# Fitting a minibinder to a LysM domain-containing protein

How can a small helical protein cover a surface where hydrophobic side chains lie among serines, threonines and charges of both signs? It has to shield the greasy groups from water without stranding the polar ones. That is the problem this site on a LysM domain-containing protein from Halobacteriovorax poses for a 70-residue minibinder.

The target sequence is: MRNRQESTKLNILKLLIVICITLPSFGDEIKSFLDVAKKHVGEYEVIKSNSRFCDSGTLAFLNSSKPKDGLRIGQTIFFGPFSKEKQIEKTSDGCKSTSRYKFENNKVTQFSEIIECPKKFKKLEAKSTQVLSFSDEQVSYHSVESKIKCIFKRKKGGN

The binder starts as: MSEKLKKAKKAAEEAESVEEILELVKNLDSNEEFQEFISYMEKLYNSIKGEQFKMHIMKVIGLAELEFGN

This is the structural model for those sequences.
Amino acid sequence: MRNRQESTKLNILKLLIVICITLPSFGDEIKSFLDVAKKHVGEYEVIKSNSRFCDSGTLAFLNSSKPKDGLRIGQTIFFGPFSKEKQIEKTSDGCKSTSRYKFENNKVTQFSEIIECPKKFKKLEAKSTQVLSFSDEQVSYHSVESKIKCIFKRKKGGN
Amino acid sequence: MSEKLKKAKKAAEEAESVEEILELVKNLDSNEEFQEFISYMEKLYNSIKGEQFKMHIMKVIGLAELEFGN
């Protein structure tokens, strides 16, 4: 009886140690993503899409001196402001919604959820998810619930 | 402009449900009307300031093109 309890506690401690050793640092996830995003700033053309919503354009920070303010592709796709914390916002449509971000080195996911809206907007679907991914000279965009997918490739010459 | 196309545009402007808007789009009389509807939705999307309404219109565009597009 006692040996099983002591063995169980030891196994739990070993598991916790392994988890701590193998877990990545959480403190710099936004910085790591923004460092990758900075290398991808430039001009892009759409090379694959399932929607005319995808349009060629500039990948840029909304404010180059404050990268956490967000990113855009062209004039239609926007991410930010970036934070690790869930944010509650009132938008111009009078809705109250949550927004939170999941960061990886080369990818950001935005989760948005409506808490409440004015009567005019009661029929809006509550959840919205969009994903922005970087690879060498490409950027992938996915609006999950709308099923819009864009693949952008960096223009040669950039000028 | 056909009455069906006017109804579909108005439903989008009034933030009707995605399902209701898509049903109206399904019943458009031609591909030309469908293309005009999508072009109007892009203009509507760009004119909207409210983030939640913009996402609603984006969802209409994406699903309409997936289901009824060429």
């Amino acid at each position: 009886m006692r040996n099983r309890q002591e063995s169980t506690k030891l196994n739990i401690l070993k598991l916790l140690i392994v988890i701590c050793i193998t877990l990545p640092s959480f403190g710099d996830e936004i910085k790591s993503f923004l460092d990758v995003a900075k290398k991808h700033v430039g001009e892009y053309e759409v090379i694959k899409s399932n929607s005319r919503f995808c349009d060629s354009g500039t990948l840029a920070f909304l404010n180059s001196s404050k990268p956490k303010d967000g990113l855009r592709i062209g004039q239609t796709i926007f991410f930010g402001p970036f934070s690790k914390e869930k944010q509650i916002e009132k938008t111009s449509d009078g809705c109250k919604s949550t927004s939170r971000y999941k960061f990886e080195n080369n990818k950001v996911t935005q989760f948005s959820e409506i808490i409440e809206c004015p009567k005019k907007f009661k029929k809006l679907e509550a959840k919205s998810t969009q994903v922005l991914s970087f690879s060498d000279e490409q950027v992938s965009y996915h609006s999950v619930e709308s099923k819009i997918k864009c693949i952008f490739k960096r223009k040669k010459g950039g000028n | 402009m056909s009455e069906k196309l006017k109804k579909a545009k108005k439903a989008a402007e009034e933030a009707e449900s995605v399902e209701e808007i898509l049903e109206l789009v399904k019943n458009l009389d031609s591909n030309e009307e469908f293309q005009e509807f999508i072009s109007y939705m892009e203009k509507l999307y760009n004119s909207i300031k409210g983030e939640q309404f913009k996402m609603h219109i984006m969802k209409v565009i994406g699903l309409a093109e997936l289901e009824f597009g060429n």

All structures and binding effects here are computed, not measured in a laboratory. Each round compares one mutation with the parent sequence, the best design up to that point.

## G50R

If we introduce G50R, should the binder improve? No, a decline is predicted. The loop glycine only grazes target S92 and D93, whereas arginine lies against D93 and F121 and forms a salt bridge with D93. Contacts shift elsewhere, however: binder E16 loses its salt bridge to target K123, and binder Y45 its hydrogen bond to the target backbone at T76. Such losses may outweigh the gains.

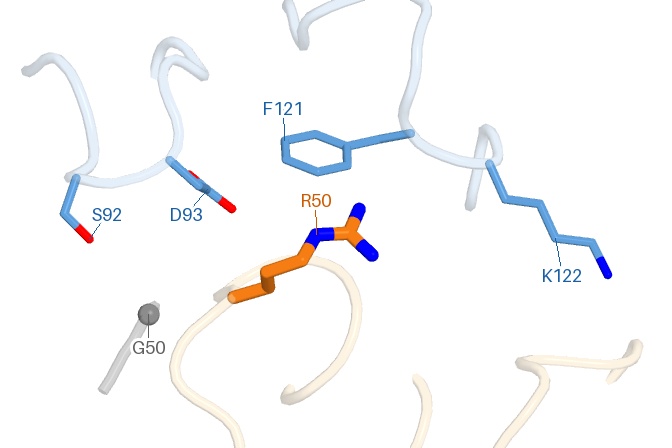
G50R, with the old residue in gray, the new in orange, and target S92, D93, F121 and K122 in blue. Only one of the repeated predictions is pictured each time, with dashes for its possible hydrogen bonds; the discussion ignores those that don't recur across predictions.

## G50T

Where does G50T land relative to the parent sequence? Below it, by prediction. Threonine meets target T91 and hydrogen-bonds to D93, but the backbones of binder E51, Q52 and F53 lose their bonds to D93. Glycine may allow a loop shape that both replacements disturb.

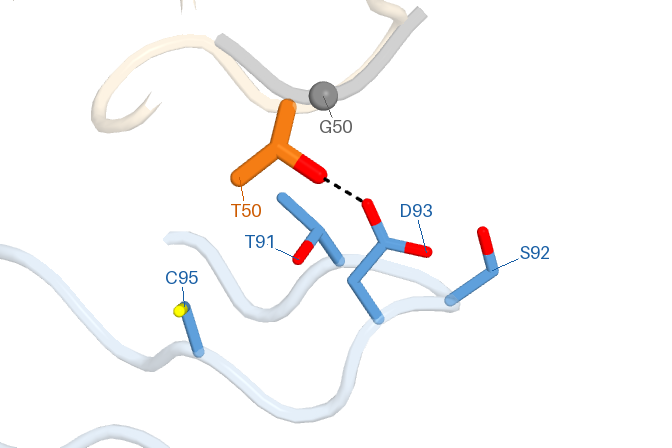
G50T beside target T91, S92, D93 and C95.

## E42P

What would you expect from E42P? Stronger binding is predicted, and the mutation is carried forward. In helix 3, a glutamate that skims target R52 and F53 becomes a proline resting against R52. Binder S39 gains a hydrogen bond to R52 and binder E51 one to target S97, although some backbone bonds to target D93 disappear. Proline usually strains a helix, but here it may adjust the fit usefully.

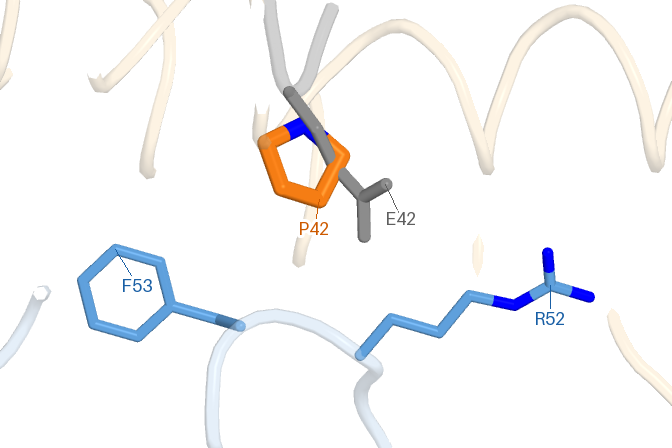
E42P beside target R52 and F53.

## G62S

Should G62S bind worse than the parent sequence? Yes, it is predicted to be far worse, with no reliable bound arrangement. This helix 4 glycine lightly touches target S146 and I148, so even a small side chain may crowd the interface.

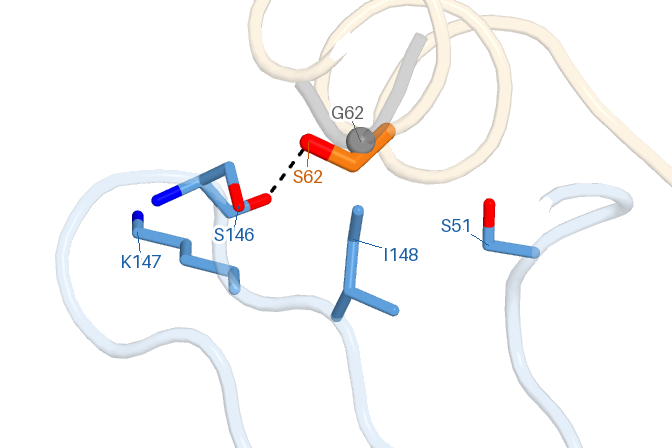
G62S with target S51, S146, K147 and I148.

## I61L

Is I61L beneficial, detrimental or neutral? Strongly detrimental, in the prediction. The helix 4 isoleucine sits against target F53, while the leucine variant cannot be placed with confidence. The two residues are equal in size, which suggests that the position of the branch matters.

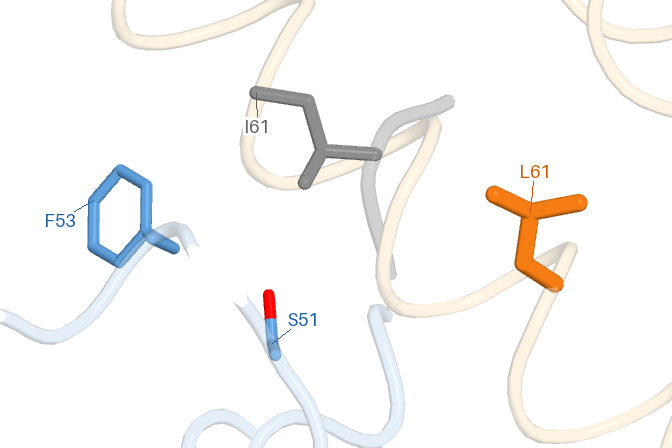
I61L laid onto the earlier pose, with target S51 and F53.

## G62Y

Should we expect G62Y to improve the binder? No, expect a steep decline. A large aromatic ring replaces the glycine next to target S146 and I148, and no convincing complex emerges. As with serine, lack of room is a plausible cause.

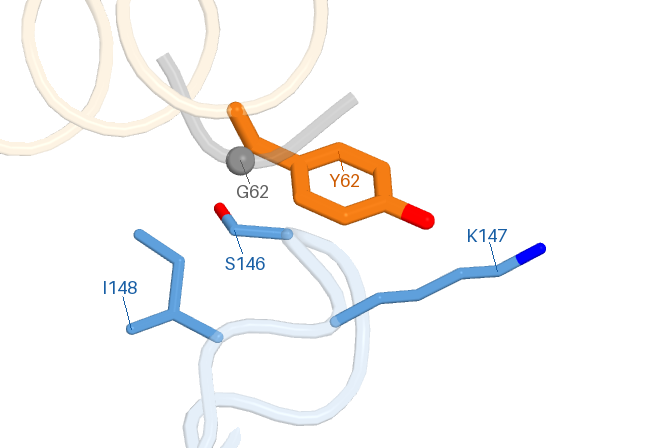
G62Y near target S146, K147 and I148.

## K59H

Where does K59H stand against the parent sequence? Above it, by prediction, so it joins E42P. In the parent, this helix 4 lysine only brushes target E145 and S146. Histidine settles against both and hydrogen-bonds to the backbone of target K127. Its compact polar ring probably suits this spot better than a long, flexible chain.

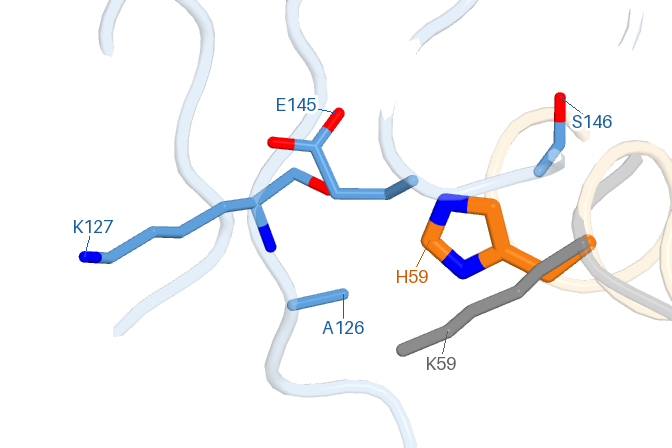
K59H among target A126, K127, E145 and S146.

## G62S

What would you expect from G62S now that the binder carries H59? Much weaker binding is again predicted. Glycine still lies near target S146 and I148, and the serine variant again has no dependable placement. The histidine apparently does not ease this restriction.

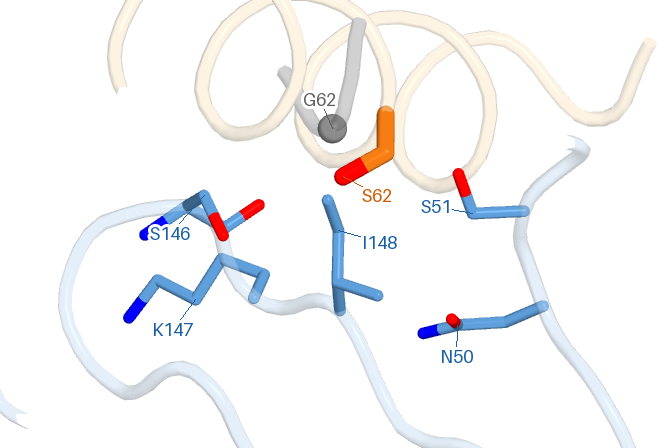
G62S laid onto the earlier pose, with target N50, S51 and S146 through I148.

## A15G

Should A15G bind worse than the parent sequence? No, predicted binding is about the same, and alanine stays. Either loop residue makes only glancing contact with target K123 and L124, so the methyl group seems to add little. Binder F53 loses contact with target D93 at no evident cost.

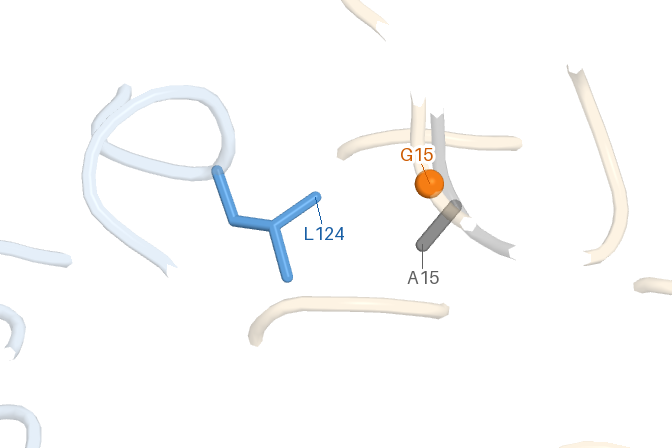
A15G near target L124.

## G62L

Would you call G62L beneficial, detrimental or neutral? It is predicted to be severely detrimental. Leucine might seem a good partner for target I148, which glycine scarcely reaches, yet no trustworthy complex results. Small polar, aromatic and aliphatic replacements all fare badly, pointing to space as the constraint.

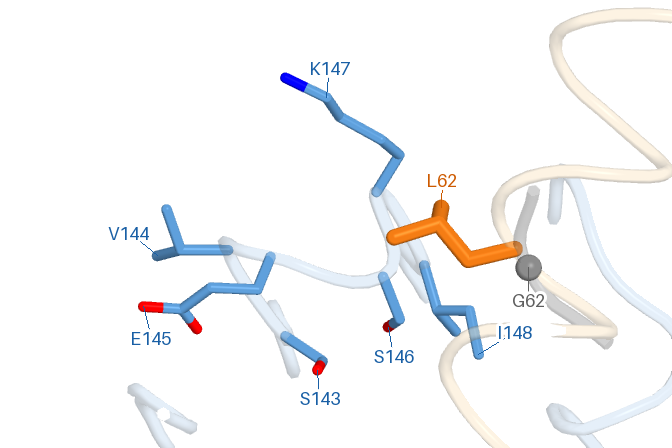
G62L laid onto the earlier pose, with target S143 through I148.

## H59Y

If we introduce H59Y, should binding improve? No, a large drop is predicted, and the binder's position becomes uncertain. Histidine touches target E145 and S146 while bonding to the K127 backbone. Tyrosine is longer and holds its polar group farther out, so it probably cannot reproduce that fit.

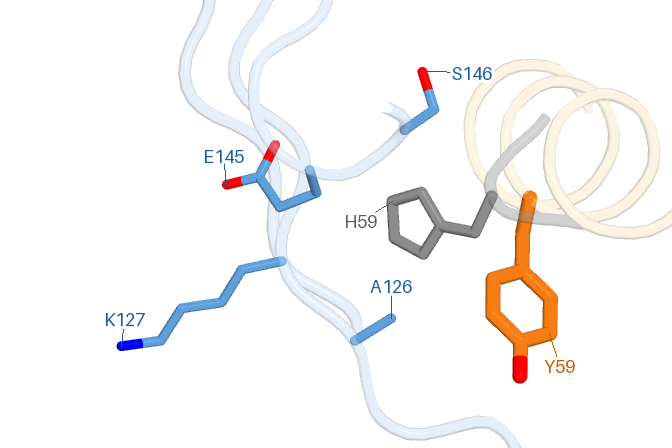
H59Y among target A126, K127, E145 and S146.

## Y45L

Where does Y45L land relative to the parent sequence? Far below it in the prediction, without a credible binding geometry. The helix 3 tyrosine lies against target F53 and T76 and hydrogen-bonds to the T76 backbone. Leucine remains hydrophobic but lacks the ring and the hydroxyl, and either loss could matter.

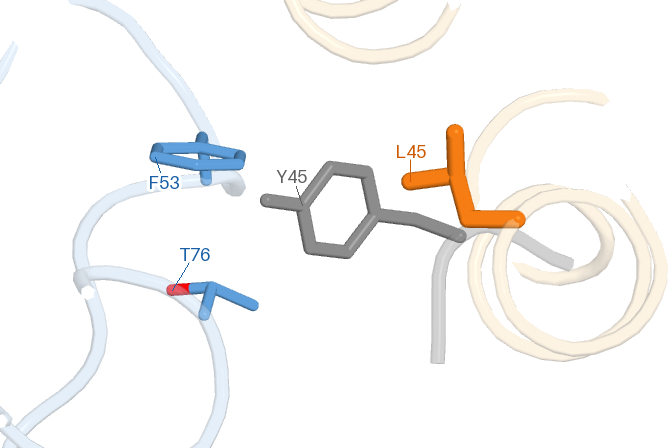
Y45L laid onto the earlier pose, with target F53 and T76.

## E65S

What should happen with E65S? Expect much weaker binding. From helix 4, glutamate contacts target S51 and R52, hydrogen-bonding to S51 and the R52 backbone. Serine is probably too short to span that distance, though the variant's structure is too uncertain to show this.

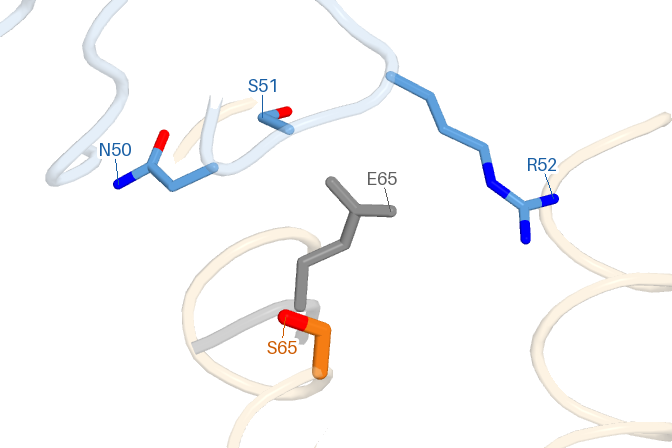
E65S laid onto the earlier pose, with target N50, S51 and R52.

## M55K

Should M55K bind worse than the parent sequence? Yes, far worse by prediction, with no clear bound position. This helix 4 methionine covers target I114, A126 and S128. Lysine would bring a charge onto a largely nonpolar patch, where shedding its water is likely costly.

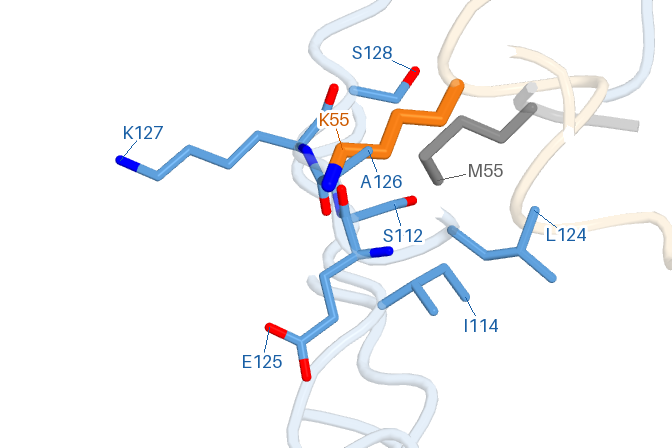
M55K laid onto the earlier pose, with target S112, I114 and L124 through S128.

## S39P

Is S39P helpful, harmful or neutral? Very harmful, according to the prediction, which leaves the complex unresolved. Proline removes the hydroxyl of a serine that hydrogen-bonds to target R52. It may also distort helix 3, which already holds P42 one turn away.

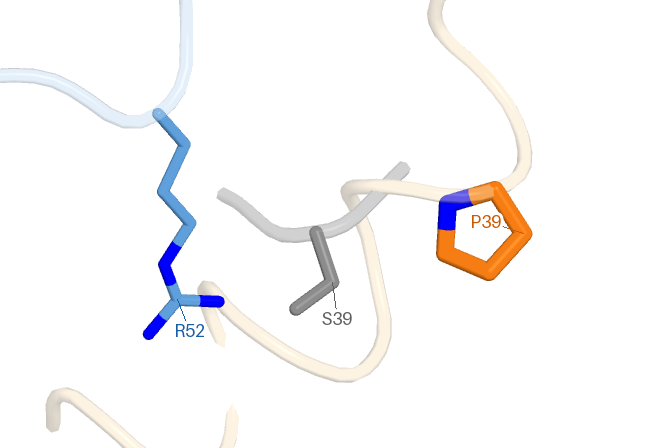
S39P laid onto the earlier pose, with target R52.

## H56V

Would H56V improve the binder? No, expect a sharp decline. Histidine leans on target L124 from helix 4, while the valine variant finds no reliable placement. Valine is shorter and less suited to helices, so reach or helix stability may be responsible.

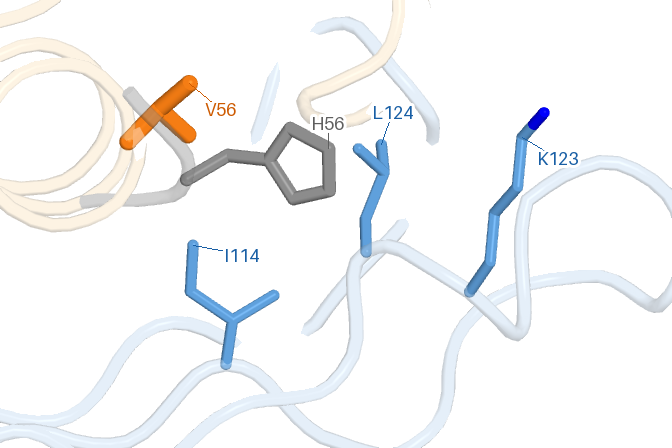
H56V near target I114, K123 and L124.

## E51N

Where does E51N stand against the parent sequence? On par, by prediction, so glutamate stays. In helix 4 it hydrogen-bonds to target S97 and touches I114, but sits near the like charge of target E89. Asparagine hardly reaches these three, while binder M55 gains contact with target S112. Relief from repulsion may offset the lost contacts.

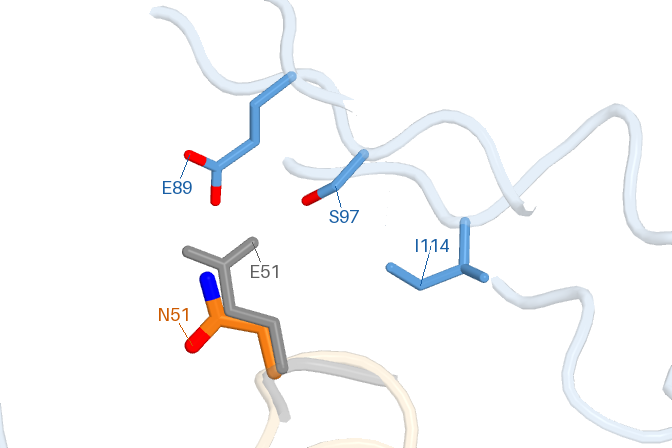
E51N beside target E89, S97 and I114.

## N46S

What would you expect from N46S? Much weaker binding is predicted, with no dependable model of the complex. The helix 3 asparagine only skims target Q75 and T76, so its contacts do not explain this result.

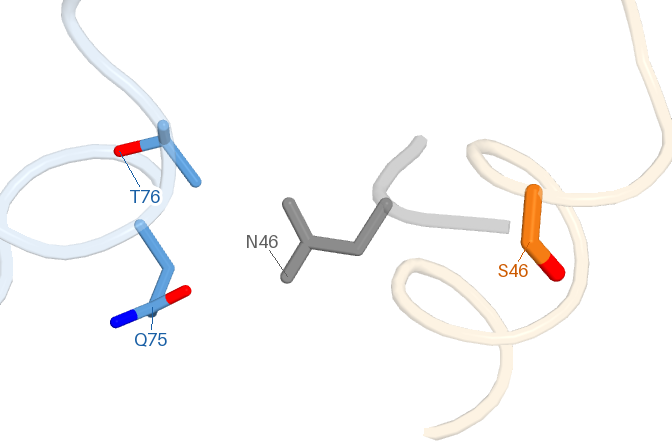
N46S laid onto the earlier pose, with target Q75 and T76.

## E42P+K59H

The best design overall carries E42P+K59H and is predicted to bind better than the start, with a confidently modelled interface.

Its sequence is: MSEKLKKAKKAAEEAESVEEILELVKNLDSNEEFQEFISYMPKLYNSIKGEQFKMHIMHVIGLAELEFGN

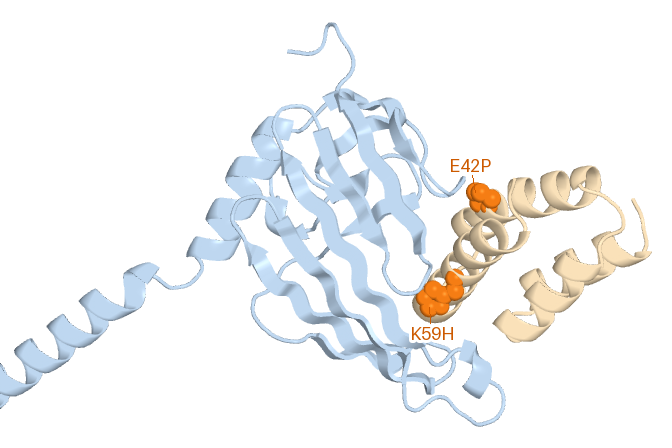
The final complex, with the target pale blue, the binder pale orange and the E42P+K59H side chains as orange spheres.

## What this target wants from a binder

The predictions favor an interface carried by binder helices 3 and 4. In helix 3, they favor serine at 39 and proline at 42 beside target R52, tyrosine at 45 against target F53 and T76, and, for unclear reasons, asparagine at 46.

In helix 4, they favor hydrophobic side chains of a particular shape: methionine at 55 over target I114 and A126, and isoleucine at 61 against target F53. Histidine suits 56, next to target L124, and also 59, where it reaches the target backbone. Position 65 does well with the long hydrogen-bonding reach of glutamate.

Binder positions 15 and 51 tolerate the mutations tried. Elsewhere, the predictions favor keeping glycine at 50 and especially 62, and avoiding a positive charge at 55, a larger ring at 59, a second proline at 39 and shorter side chains at 45, 56 or 65.